# Antibody design against a HIT family protein from Paenibacillaceae

Target, a HIT family protein from Paenibacillaceae: MNPNNCFYCTEEYKDYMKEVAILAHSRVYLNNEQEYPGRCYVVLDIHKTELFQLDDEKLAGYMKDVAKVAQAIQHVFSPDKINYAVYGDIDSHIHFHLVPKTRAGKMWGWPFELTGEEGKKKFLTEEQYQSIIDKLKAHL

Starting antibody Fv: VH: QVQLVQSGAELKKPGSSVKVSCKASGYQFTVFSMNWVKQAPGQGLEWIGRIRPSDGSTHYNQDFKDKATLTVDKSTNTAYMELSSLRSEDTAVYYCARNLYRAFRDWGQGTLVTVSS VL: DIQMTQSPSTLSASVGDRVTITCKASENIHALLSWYQQKPGKAPKLLIYGANKLKTGVPSRFSGSGSGTDFTLTISSLQPDDFATYYCGQGFSYPRTFGQGTKVEVK

Computed backbone of the complex, before any changes:
Amino acid sequence: MNPNNCFYCTEEYKDYMKEVAILAHSRVYLNNEQEYPGRCYVVLDIHKTELFQLDDEKLAGYMKDVAKVAQAIQHVFSPDKINYAVYGDIDSHIHFHLVPKTRAGKMWGWPFELTGEEGKKKFLTEEQYQSIIDKLKAHL
Amino acid sequence: QVQLVQSGAELKKPGSSVKVSCKASGYQFTVFSMNWVKQAPGQGLEWIGRIRPSDGSTHYNQDFKDKATLTVDKSTNTAYMELSSLRSEDTAVYYCARNLYRAFRDWGQGTLVTVSS
Amino acid sequence: DIQMTQSPSTLSASVGDRVTITCKASENIHALLSWYQQKPGKAPKLLIYGANKLKTGVPSRFSGSGSGTDFTLTISSLQPDDFATYYCGQGFSYPRTFGQGTKVEVK
């Protein structure tokens, strides 16, 4: 995938997520769908499609960014567990899903599942999104 | 339950402009991009552009960048498309459509714009 | 721009027939292909997204397959409600583009 067609480089992603912060090696976004409250993306700041393409400094710095975001999510949402996933089959630009889960919540014990159907209860108001963004930023 | 309700048919003279509305209900208007699609009589579908209601940003098909202007009114959950300098080839049904998962899930009923002298 | 080419342009079929419509993209679009149904005077209606995922409420006789550049919509047993025009559309890149359409009409 080249940068001219990349979901993250051409800003198409902004239809699906909201900017939270810019970190040393990444950009942090809050997912529009909040079935898992606090679900975020940590998107690598450069167009690379495999982790092994990063030199040691970039790779370590990117993983430190991922850990910072996970800690911010822990502070704001107090999940029972955070799941970390990288899926690059279609949108190969390196990005992590950070998925906060609760023991009584969806898919406990199993990988989280993306659905093609919207759940209206899983979308928030603009005021609610901004409140979450502000809280997360305070811990980054 | 998602509904996109468009304004009524328009009969316009060449050289004039028209503004088509698309009022959204049943979902969080600012969460999803709104797209516009042209269908000339007896023809297929042609994407005009999209607008992101949260910040008003647009992306146009190059073929329409000098023809169409997309705007939104977040207070009324309404998207607008203005077509300028109308010509006979602008005669078409125009649809608004909500993007979800990189597909057009919900469509308005269409607005016929007829341009004739 | 990614060109989408459908085949055939028109298809005559009878109720009960297995109907197959193909869509070819000029570039790799992975699985980001959708199928739409349109009846005269009506808006298009999404049937399938992500190449093979059925939208909720669409009958199971509709199925999609393919990835990359070659895609297929199949109606396993055509019903009277299925006589319509079908469009494919790609969601991989801007501008969004559609196939020219396939009209499925009564034989």
């Amino acid at each position: 995938m080249n940068p001219n067609n990349c979901f993250y480089c051409t800003e198409e992603y902004k239809d699906y997520m909201k900017e939270v912060a810019i970190l040393a090696h990444s950009r942090v976004y809050l997912n529009n769908e909040q079935e898992y409250p606090g679900r975020c993306y940590v998107v690598l700041d450069i167009h690379k499609t495999e982790l092994f393409q990063l030199d040691d400094e970039k790779l370590a710095g990117y993983m430190k960014d991922v850990a910072k975001v996970a800690q911010a999510i822990q502070h704001v949402f107090s999940p029972d567990k955070i799941n970390y996933a990288v899926y690059g089959d279609i949108d190969s630009h390196i990005h992590f899903h950070l998925v906060p889960k609760t023991r009584a919540g969806k898919m406990w014990g199993w990988p989280f599942e993306l659905t093609g159907e919207e759940g209206k209860k899983k979308f928030l108001t603009e005021e609610q999104y901004q409140s979450i963004i502000d809280k997360l930023k305070a811990h980054l | 339950q998602v509904q996109l309700v468009q304004s009524g048919a328009e009969l316009k003279k060449p050289g004039s402009s028209v503004k088509v509305s698309c009022k959204a209900s049943g979902y969080q208007f600012t969460v999803f991009s709104m797209n516009w699609v042209k269908q000339a009589p007896g023809q297929g579908l042609e994407w005009i552009g999209r607008i992101r209601p949260s910040d008003g940003s647009t992306h146009y098909n190059q073929d329409f960048k000098d023809k169409a202007t997309l705007t939104v009114d977040k207070s009324t959950n309404t998207a607008y498309m203005e077509l300028s300098s109308l010509r006979s080839e602008d005669t078409a049904v125009y649809y608004c459509a909500r993007n979800l998962y990189r597909a057009f899930r919900d469509w308005g009923q269409g607005t016929l714009v007829t341009v004739s002298s | 721009d990614i060109q989408m080419t459908q085949s055939p342009s028109t298809l005559s079929a009878s109720v009960g027939d297995r109907v197959t419509i193909t869509c070819k993209a000029s570039e790799n679009i992975h699985a980001l292909l959708s199928w739409y149904q349109q009846k005269p005077g009506k808006a298009p209606k999404l049937l399938i997204y992500g190449a093979n995922k059925l939208k909720t409420g669409v009958p199971s006789r509709f199925s999609g397959s393919g990835s990359g550049t070659d895609f297929t919509l199949t109606i396993s047993s055509l019903q009277p409600d299925d006589f319509a025009t079908y469009y494919c559309g790609q969601g991989f890149s801007y501008p969004r583009t559609f196939g020219q359409g396939t009209k499925v009409e009564v034989k």

All structures and binding outcomes here are computed by a model, and none has been measured.

## Around the CDR3 loops

Step 1 puts glycine in place of L:Arg96 and is predicted to impair binding. (H: and L: mark the antibody's heavy and light chains, each numbered sequentially; target residues have no prefix.) Neither version docks reliably, so contacts cannot explain the difference. The starting design remains the baseline, the best design so far.

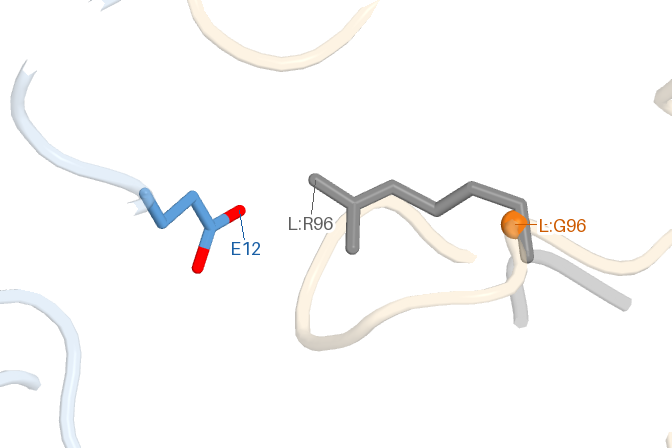
Glycine in place of L:Arg96 with Glu12, showing the old side chain in gray, the new residue in orange and the target in blue. These views use one predicted model apiece and draw its polar contacts as dashes; the description keeps to bonds found in a majority of the models.

Step 2 combines lysine in place of H:Arg52, tyrosine in place of H:Arg98, methionine in place of H:Asn99 and histidine in place of H:Tyr101, and it underperforms in silico. The pose is again uncertain and no single change can be blamed. All four are dropped.

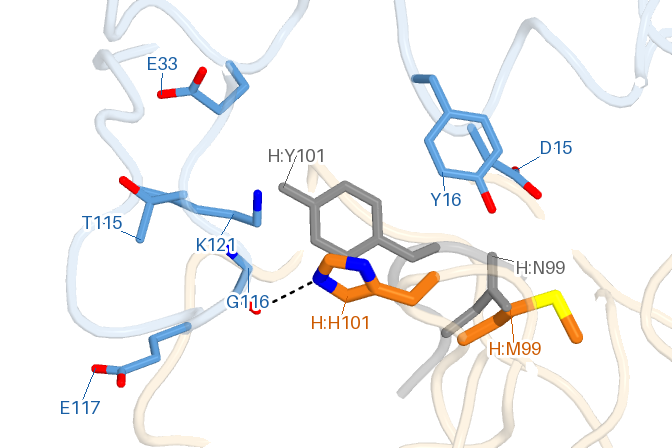
Histidine in place of H:Tyr101 and methionine in place of H:Asn99, with target residues including Asp15, Tyr16 and Gly116.

## CDR-L1 and CDR-H3

In step 3, asparagine in place of L:His30 is predicted to improve binding greatly. The complex now has a well-defined pose, in which L:Asn30 hydrogen-bonds to the backbone of Asp89 and Ile90 and rests against Ile90. A small amide plausibly fits the exposed backbone of this target loop better than an imidazole ring does. This design becomes the baseline.

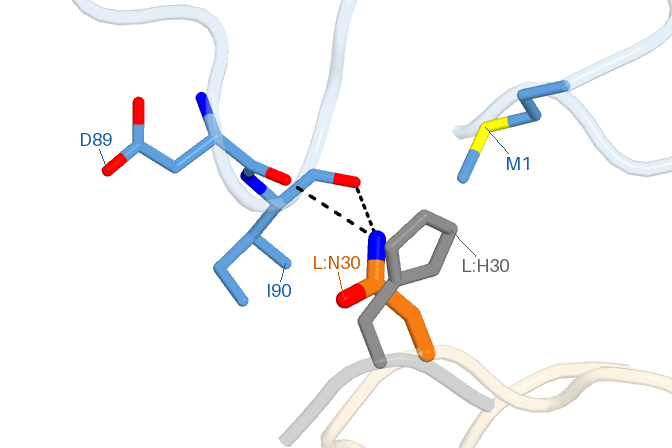
Asparagine in place of L:His30, with Met1, Asp89 and Ile90.

Step 4 brings glutamate in place of H:Tyr101, tyrosine in place of H:Arg105, histidine in place of L:Asn30 and leucine in place of L:Phe92. The result is a poorer predicted binder. H:Glu101 trades a hydrogen bond to the Gly116 backbone for a salt bridge with Lys121, while H:Tyr105 gives up the salt bridge to Glu118. L:His30 still touches Ile90 but bonds only to the Asp89 backbone, and L:Leu92 loses the ring's packing against Met1 and Asn5. Elsewhere, the salt bridge from H:Lys74 to Glu126 disappears as CDR-H1 gains hydrogen bonds. The cost cannot be assigned to one change, and the baseline stands.

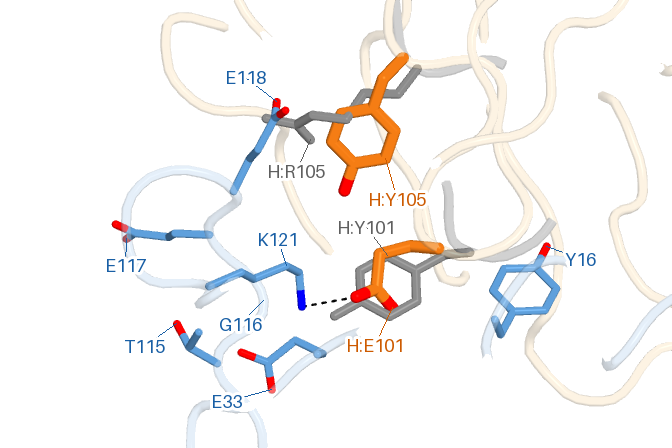
Glutamate in place of H:Tyr101 and tyrosine in place of H:Arg105, with target residues including Gly116, Glu118 and Lys121.

Phenylalanine in place of H:Leu100, step 5, is computed to be favorable. Leucine lies against Glu118, whereas phenylalanine keeps that contact and also reaches Phe123. The larger ring probably helps by covering more nonpolar surface, and it joins the baseline.

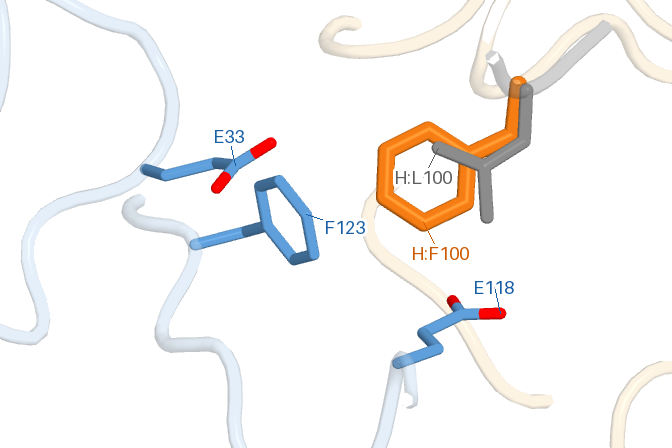
Phenylalanine in place of H:Leu100, with Glu33, Glu118 and Phe123.

## The Asp15 and Ile90 regions

Step 6 tests lysine in place of H:Arg52 on its own, and it underperforms in silico. The CDR-H2 arginine forms salt bridges with Glu11 and Asp15, bonds to the Glu11 backbone and lies along Lys14. Lysine retains the Lys14 contact and bonds to that residue's backbone, but loses the salt bridges, although H:Arg50 and L:Tyr94 pick up Asp15. Positive charge alone seems insufficient here, perhaps because arginine's broad guanidinium group reaches acceptors that lysine's amine cannot. Arginine stays.

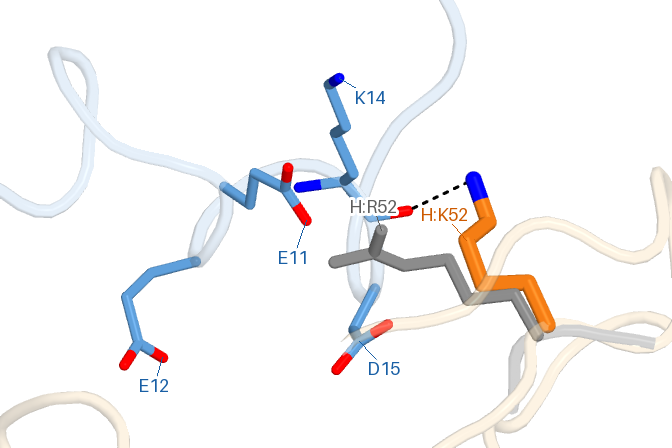
Lysine in place of H:Arg52, with Glu11, Glu12, Lys14 and Asp15.

With threonine in place of L:Ala31 in step 7, predicted binding is essentially unchanged. Both small side chains merely graze Ile90. L:Asn30 loses its hydrogen bond to the Ile90 backbone at no evident cost, which suggests that this bond is dispensable. The baseline keeps alanine.

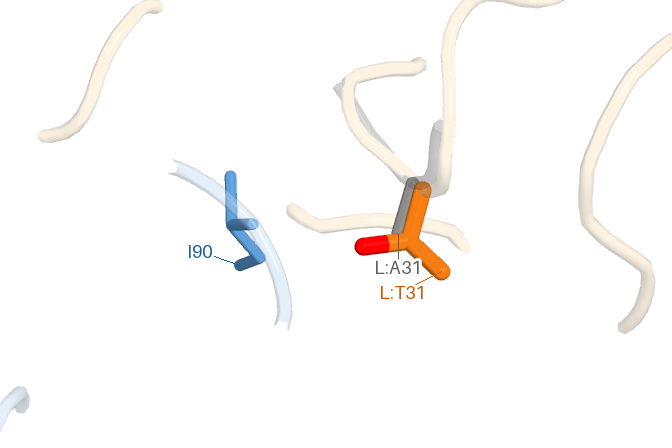
Threonine in place of L:Ala31, with Ile90.

## The heavy-chain face

Step 8, isoleucine in place of H:Val31, is computed to be unfavorable. This CDR-H1 valine sits against Asn32, Phe123 and Tyr129. Isoleucine keeps the aromatic partners but loses Asn32. Nearby, H:Gln28 exchanges packing on Leu124 and Thr125 for backbone hydrogen bonds and H:Thr30 bonds to Glu126, while H:Arg52 releases the Glu11 backbone. The extra carbon may nudge the loop out of a close fit, and valine is retained.

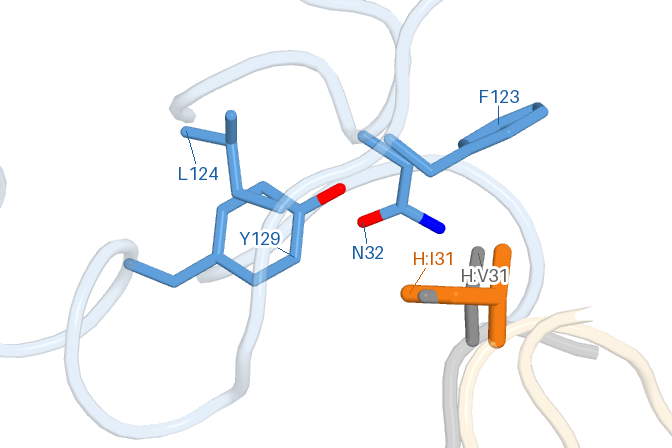
Isoleucine in place of H:Val31, with Asn32, Phe123, Leu124 and Tyr129.

Step 9 introduces lysine in place of H:Ser33, lysine in place of H:Arg50, leucine in place of H:Arg98 and leucine in place of H:Tyr101, giving a far poorer predicted binder. In the baseline, H:Ser33 hydrogen-bonds to Asp15, H:Arg50 pairs with Glu11 and H:Arg98 pairs with Glu118. H:Tyr101 bonds to Glu33 and the Gly116 backbone and leans on Thr115. With all four replaced, the model no longer places the antibody reliably. Disturbing so much of the polar network at once is a likely cause, though the individual shares are unknown. None is kept.

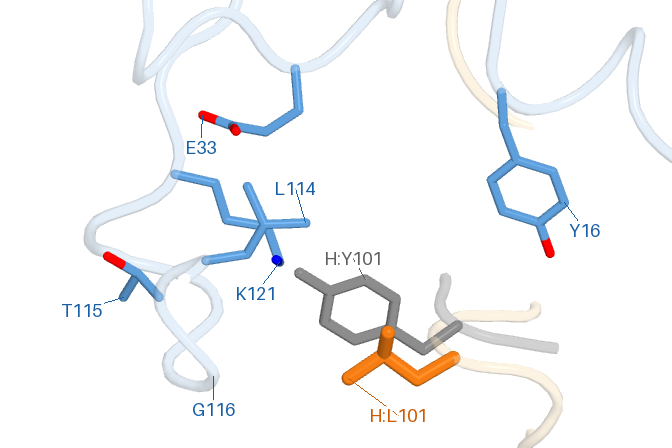
Leucine in place of H:Tyr101, with target residues including Glu33, Thr115 and Gly116.

Step 10 joins isoleucine in place of H:Gln28, glutamate in place of H:Tyr101, lysine in place of H:Arg105 and isoleucine in place of L:Ala31, and it outperforms the baseline in silico. H:Ile28 offers a nonpolar side chain to Phe123 and Leu124, while leaving Thr125. H:Glu101 swaps the tyrosine's contacts for a salt bridge with Lys121, which H:Phe100 now touches too. H:Lys105 pairs with Glu118, whereas the arginine has no stable partner in the step 5 design. L:Ile31 packs against Ile90, which alanine only brushes.

H:Val31 loses Tyr129, and the backbone bonds from H:Arg52 to Glu11 and from L:Asn30 to Ile90 lapse. Better charge pairing and nonpolar packing plausibly outweigh these losses, but no change earns the credit alone; H:Glu101 also appears in the unfavorable step 4. All four enter the baseline.

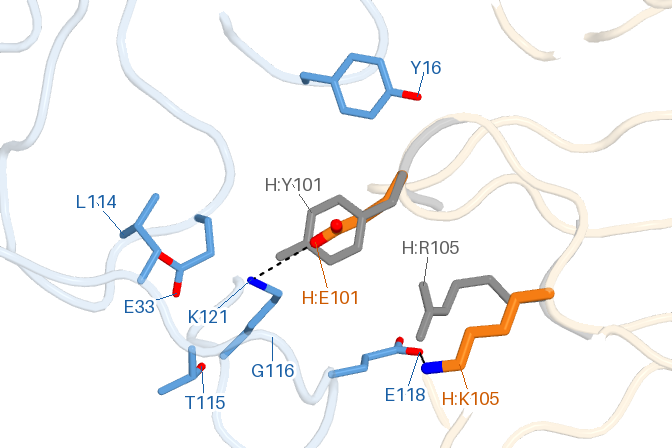
Glutamate in place of H:Tyr101 and lysine in place of H:Arg105, with target residues including Glu33, Glu118 and Lys121.

## CDR-H1 and the Phe123 patch

In step 11, isoleucine in place of H:Phe32 is predicted to impair binding. Both residues contact Phe123, so that contact alone does not explain the result. Farther away, H:Arg52 loses its salt bridge to Asp15, and H:Arg50 engages Glu11 and Asp15. A flat ring may seat the loop better than a branched chain does. Phenylalanine stays.

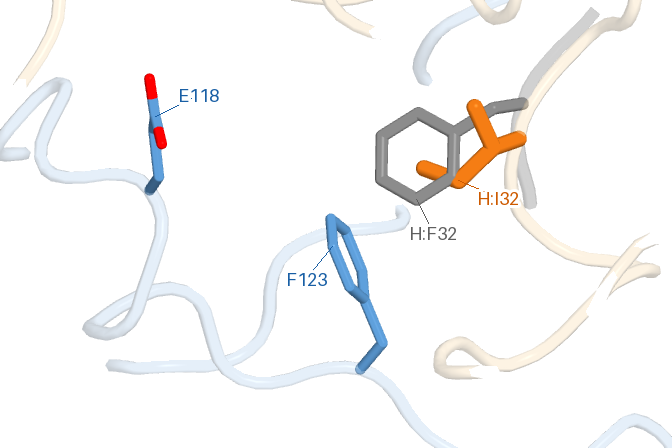
Isoleucine in place of H:Phe32, with Glu118 and Phe123.

Tyrosine in place of H:Val31, step 12, underperforms in silico by a wide margin. The ring meets Phe123 and Tyr129, and the residue bonds to the Leu124 backbone, but the Asn32 contact is gone. H:Ile28 also comes away from Phe123 and Leu124, and H:Thr30 from Glu126. Together with step 8, this suggests a site sized for valine, where added bulk displaces the neighbors. The baseline is unchanged.

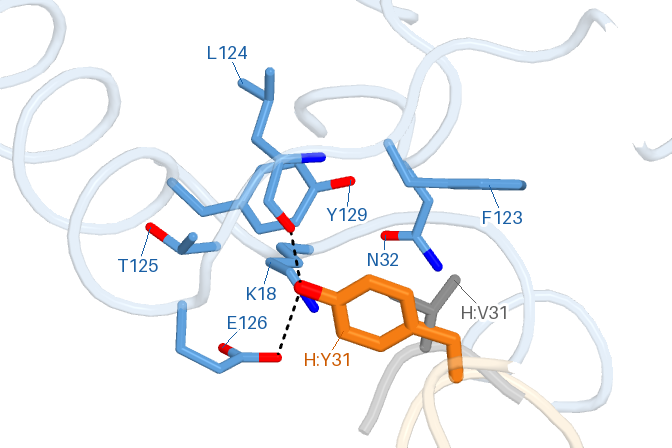
Tyrosine in place of H:Val31, with target residues including Asn32, Phe123, Leu124 and Tyr129.

Step 13 puts leucine in place of H:Phe32 and is computed to be strongly unfavorable. Leucine loses Phe123 and makes only glancing contact with Glu118. H:Arg52 again lets go of Asp15, which passes to H:Arg50 and L:Tyr94. Both aliphatic replacements thus rearrange the polar contacts, and losing Phe123 as well may be why leucine costs more. The change is discarded.

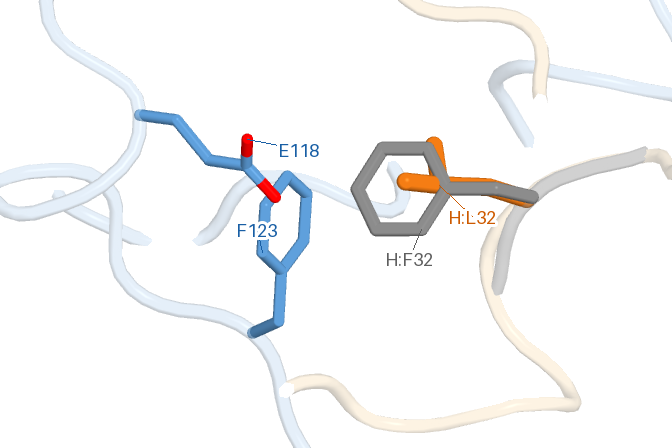
Leucine in place of H:Phe32, with Glu118 and Phe123.

Histidine in place of H:Tyr27 makes step 14 a poorer predicted binder. Tyrosine only skims Glu118 and histidine has no lasting target contact, so direct contacts explain little. H:Lys105 packs closer to Glu118, but H:Ile28 loses Leu124 and H:Arg102 loses its packing on Tyr16. The tyrosine may support the shape of the loops, and it is retained.

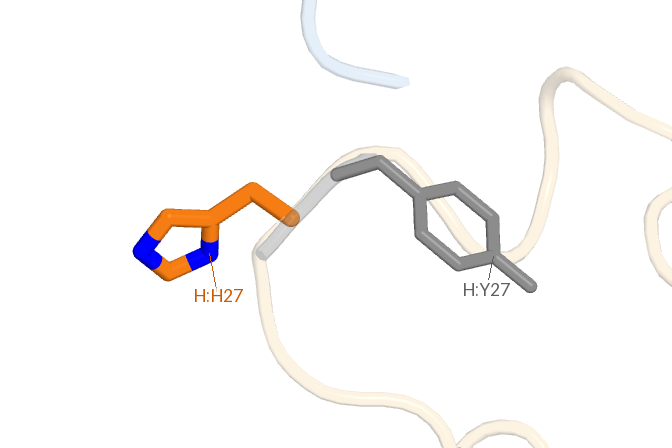
Histidine in place of H:Tyr27, with the old binder laid onto the new pose and no target residue near enough to draw.

## The interface as a whole

The best design overall is that of step 10, a far better predicted binder than the start, with a confidently modelled interface. It carries H:Ile28, H:Phe100, H:Glu101, H:Lys105, L:Asn30 and L:Ile31.

Its sequence: VH: QVQLVQSGAELKKPGSSVKVSCKASGYIFTVFSMNWVKQAPGQGLEWIGRIRPSDGSTHYNQDFKDKATLTVDKSTNTAYMELSSLRSEDTAVYYCARNFERAFKDWGQGTLVTVSS VL: DIQMTQSPSTLSASVGDRVTITCKASENINILLSWYQQKPGKAPKLLIYGANKLKTGVPSRFSGSGSGTDFTLTISSLQPDDFATYYCGQGFSYPRTFGQGTKVEVK

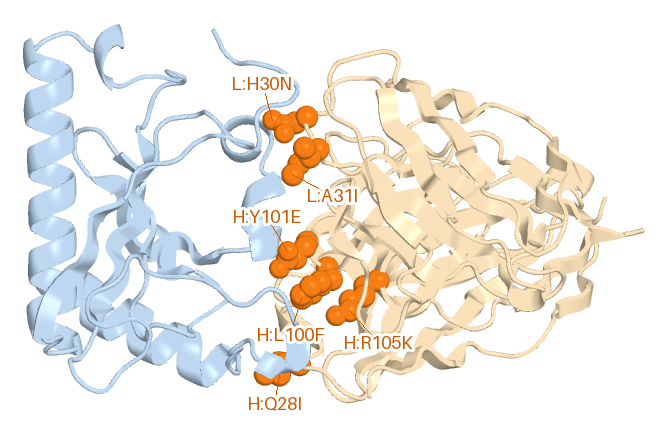
The final complex, with the target in pale blue, the binder in pale orange and the side chains that differ from the start as orange spheres.

The predictions favor a closely fitted nonpolar cluster around the target's Phe123: aromatic rings at H:32 and H:100 and a compact valine at H:31, with H:Ile28 alongside and H:Tyr27 in apparent support. At the Asp89–Ile90 loop they favor a small amide at L:30 that bonds to the backbone, while L:Ile31 and L:Leu32 cover Ile90.

Around these patches, the favored design matches the target's charges. Asp15 takes H:Arg52 and a hydrogen bond from H:Ser33, Glu118 takes H:Arg98 and H:Lys105, and Lys121 takes H:Glu101. H:Arg102 pairs with Asp91 and lies against Phe7 and Tyr16, L:Arg96 meets Glu12, and the framework residue H:Lys74 meets Glu126. Most of these pairings are not tested singly, and H:Asp106 remains an untested like charge near Glu118.

The predictions argue against extra bulk at H:31, aliphatic replacements at H:32, histidine at H:27, lysine at H:52, glycine at L:96, and replacing several of the heavy chain's polar anchors at once.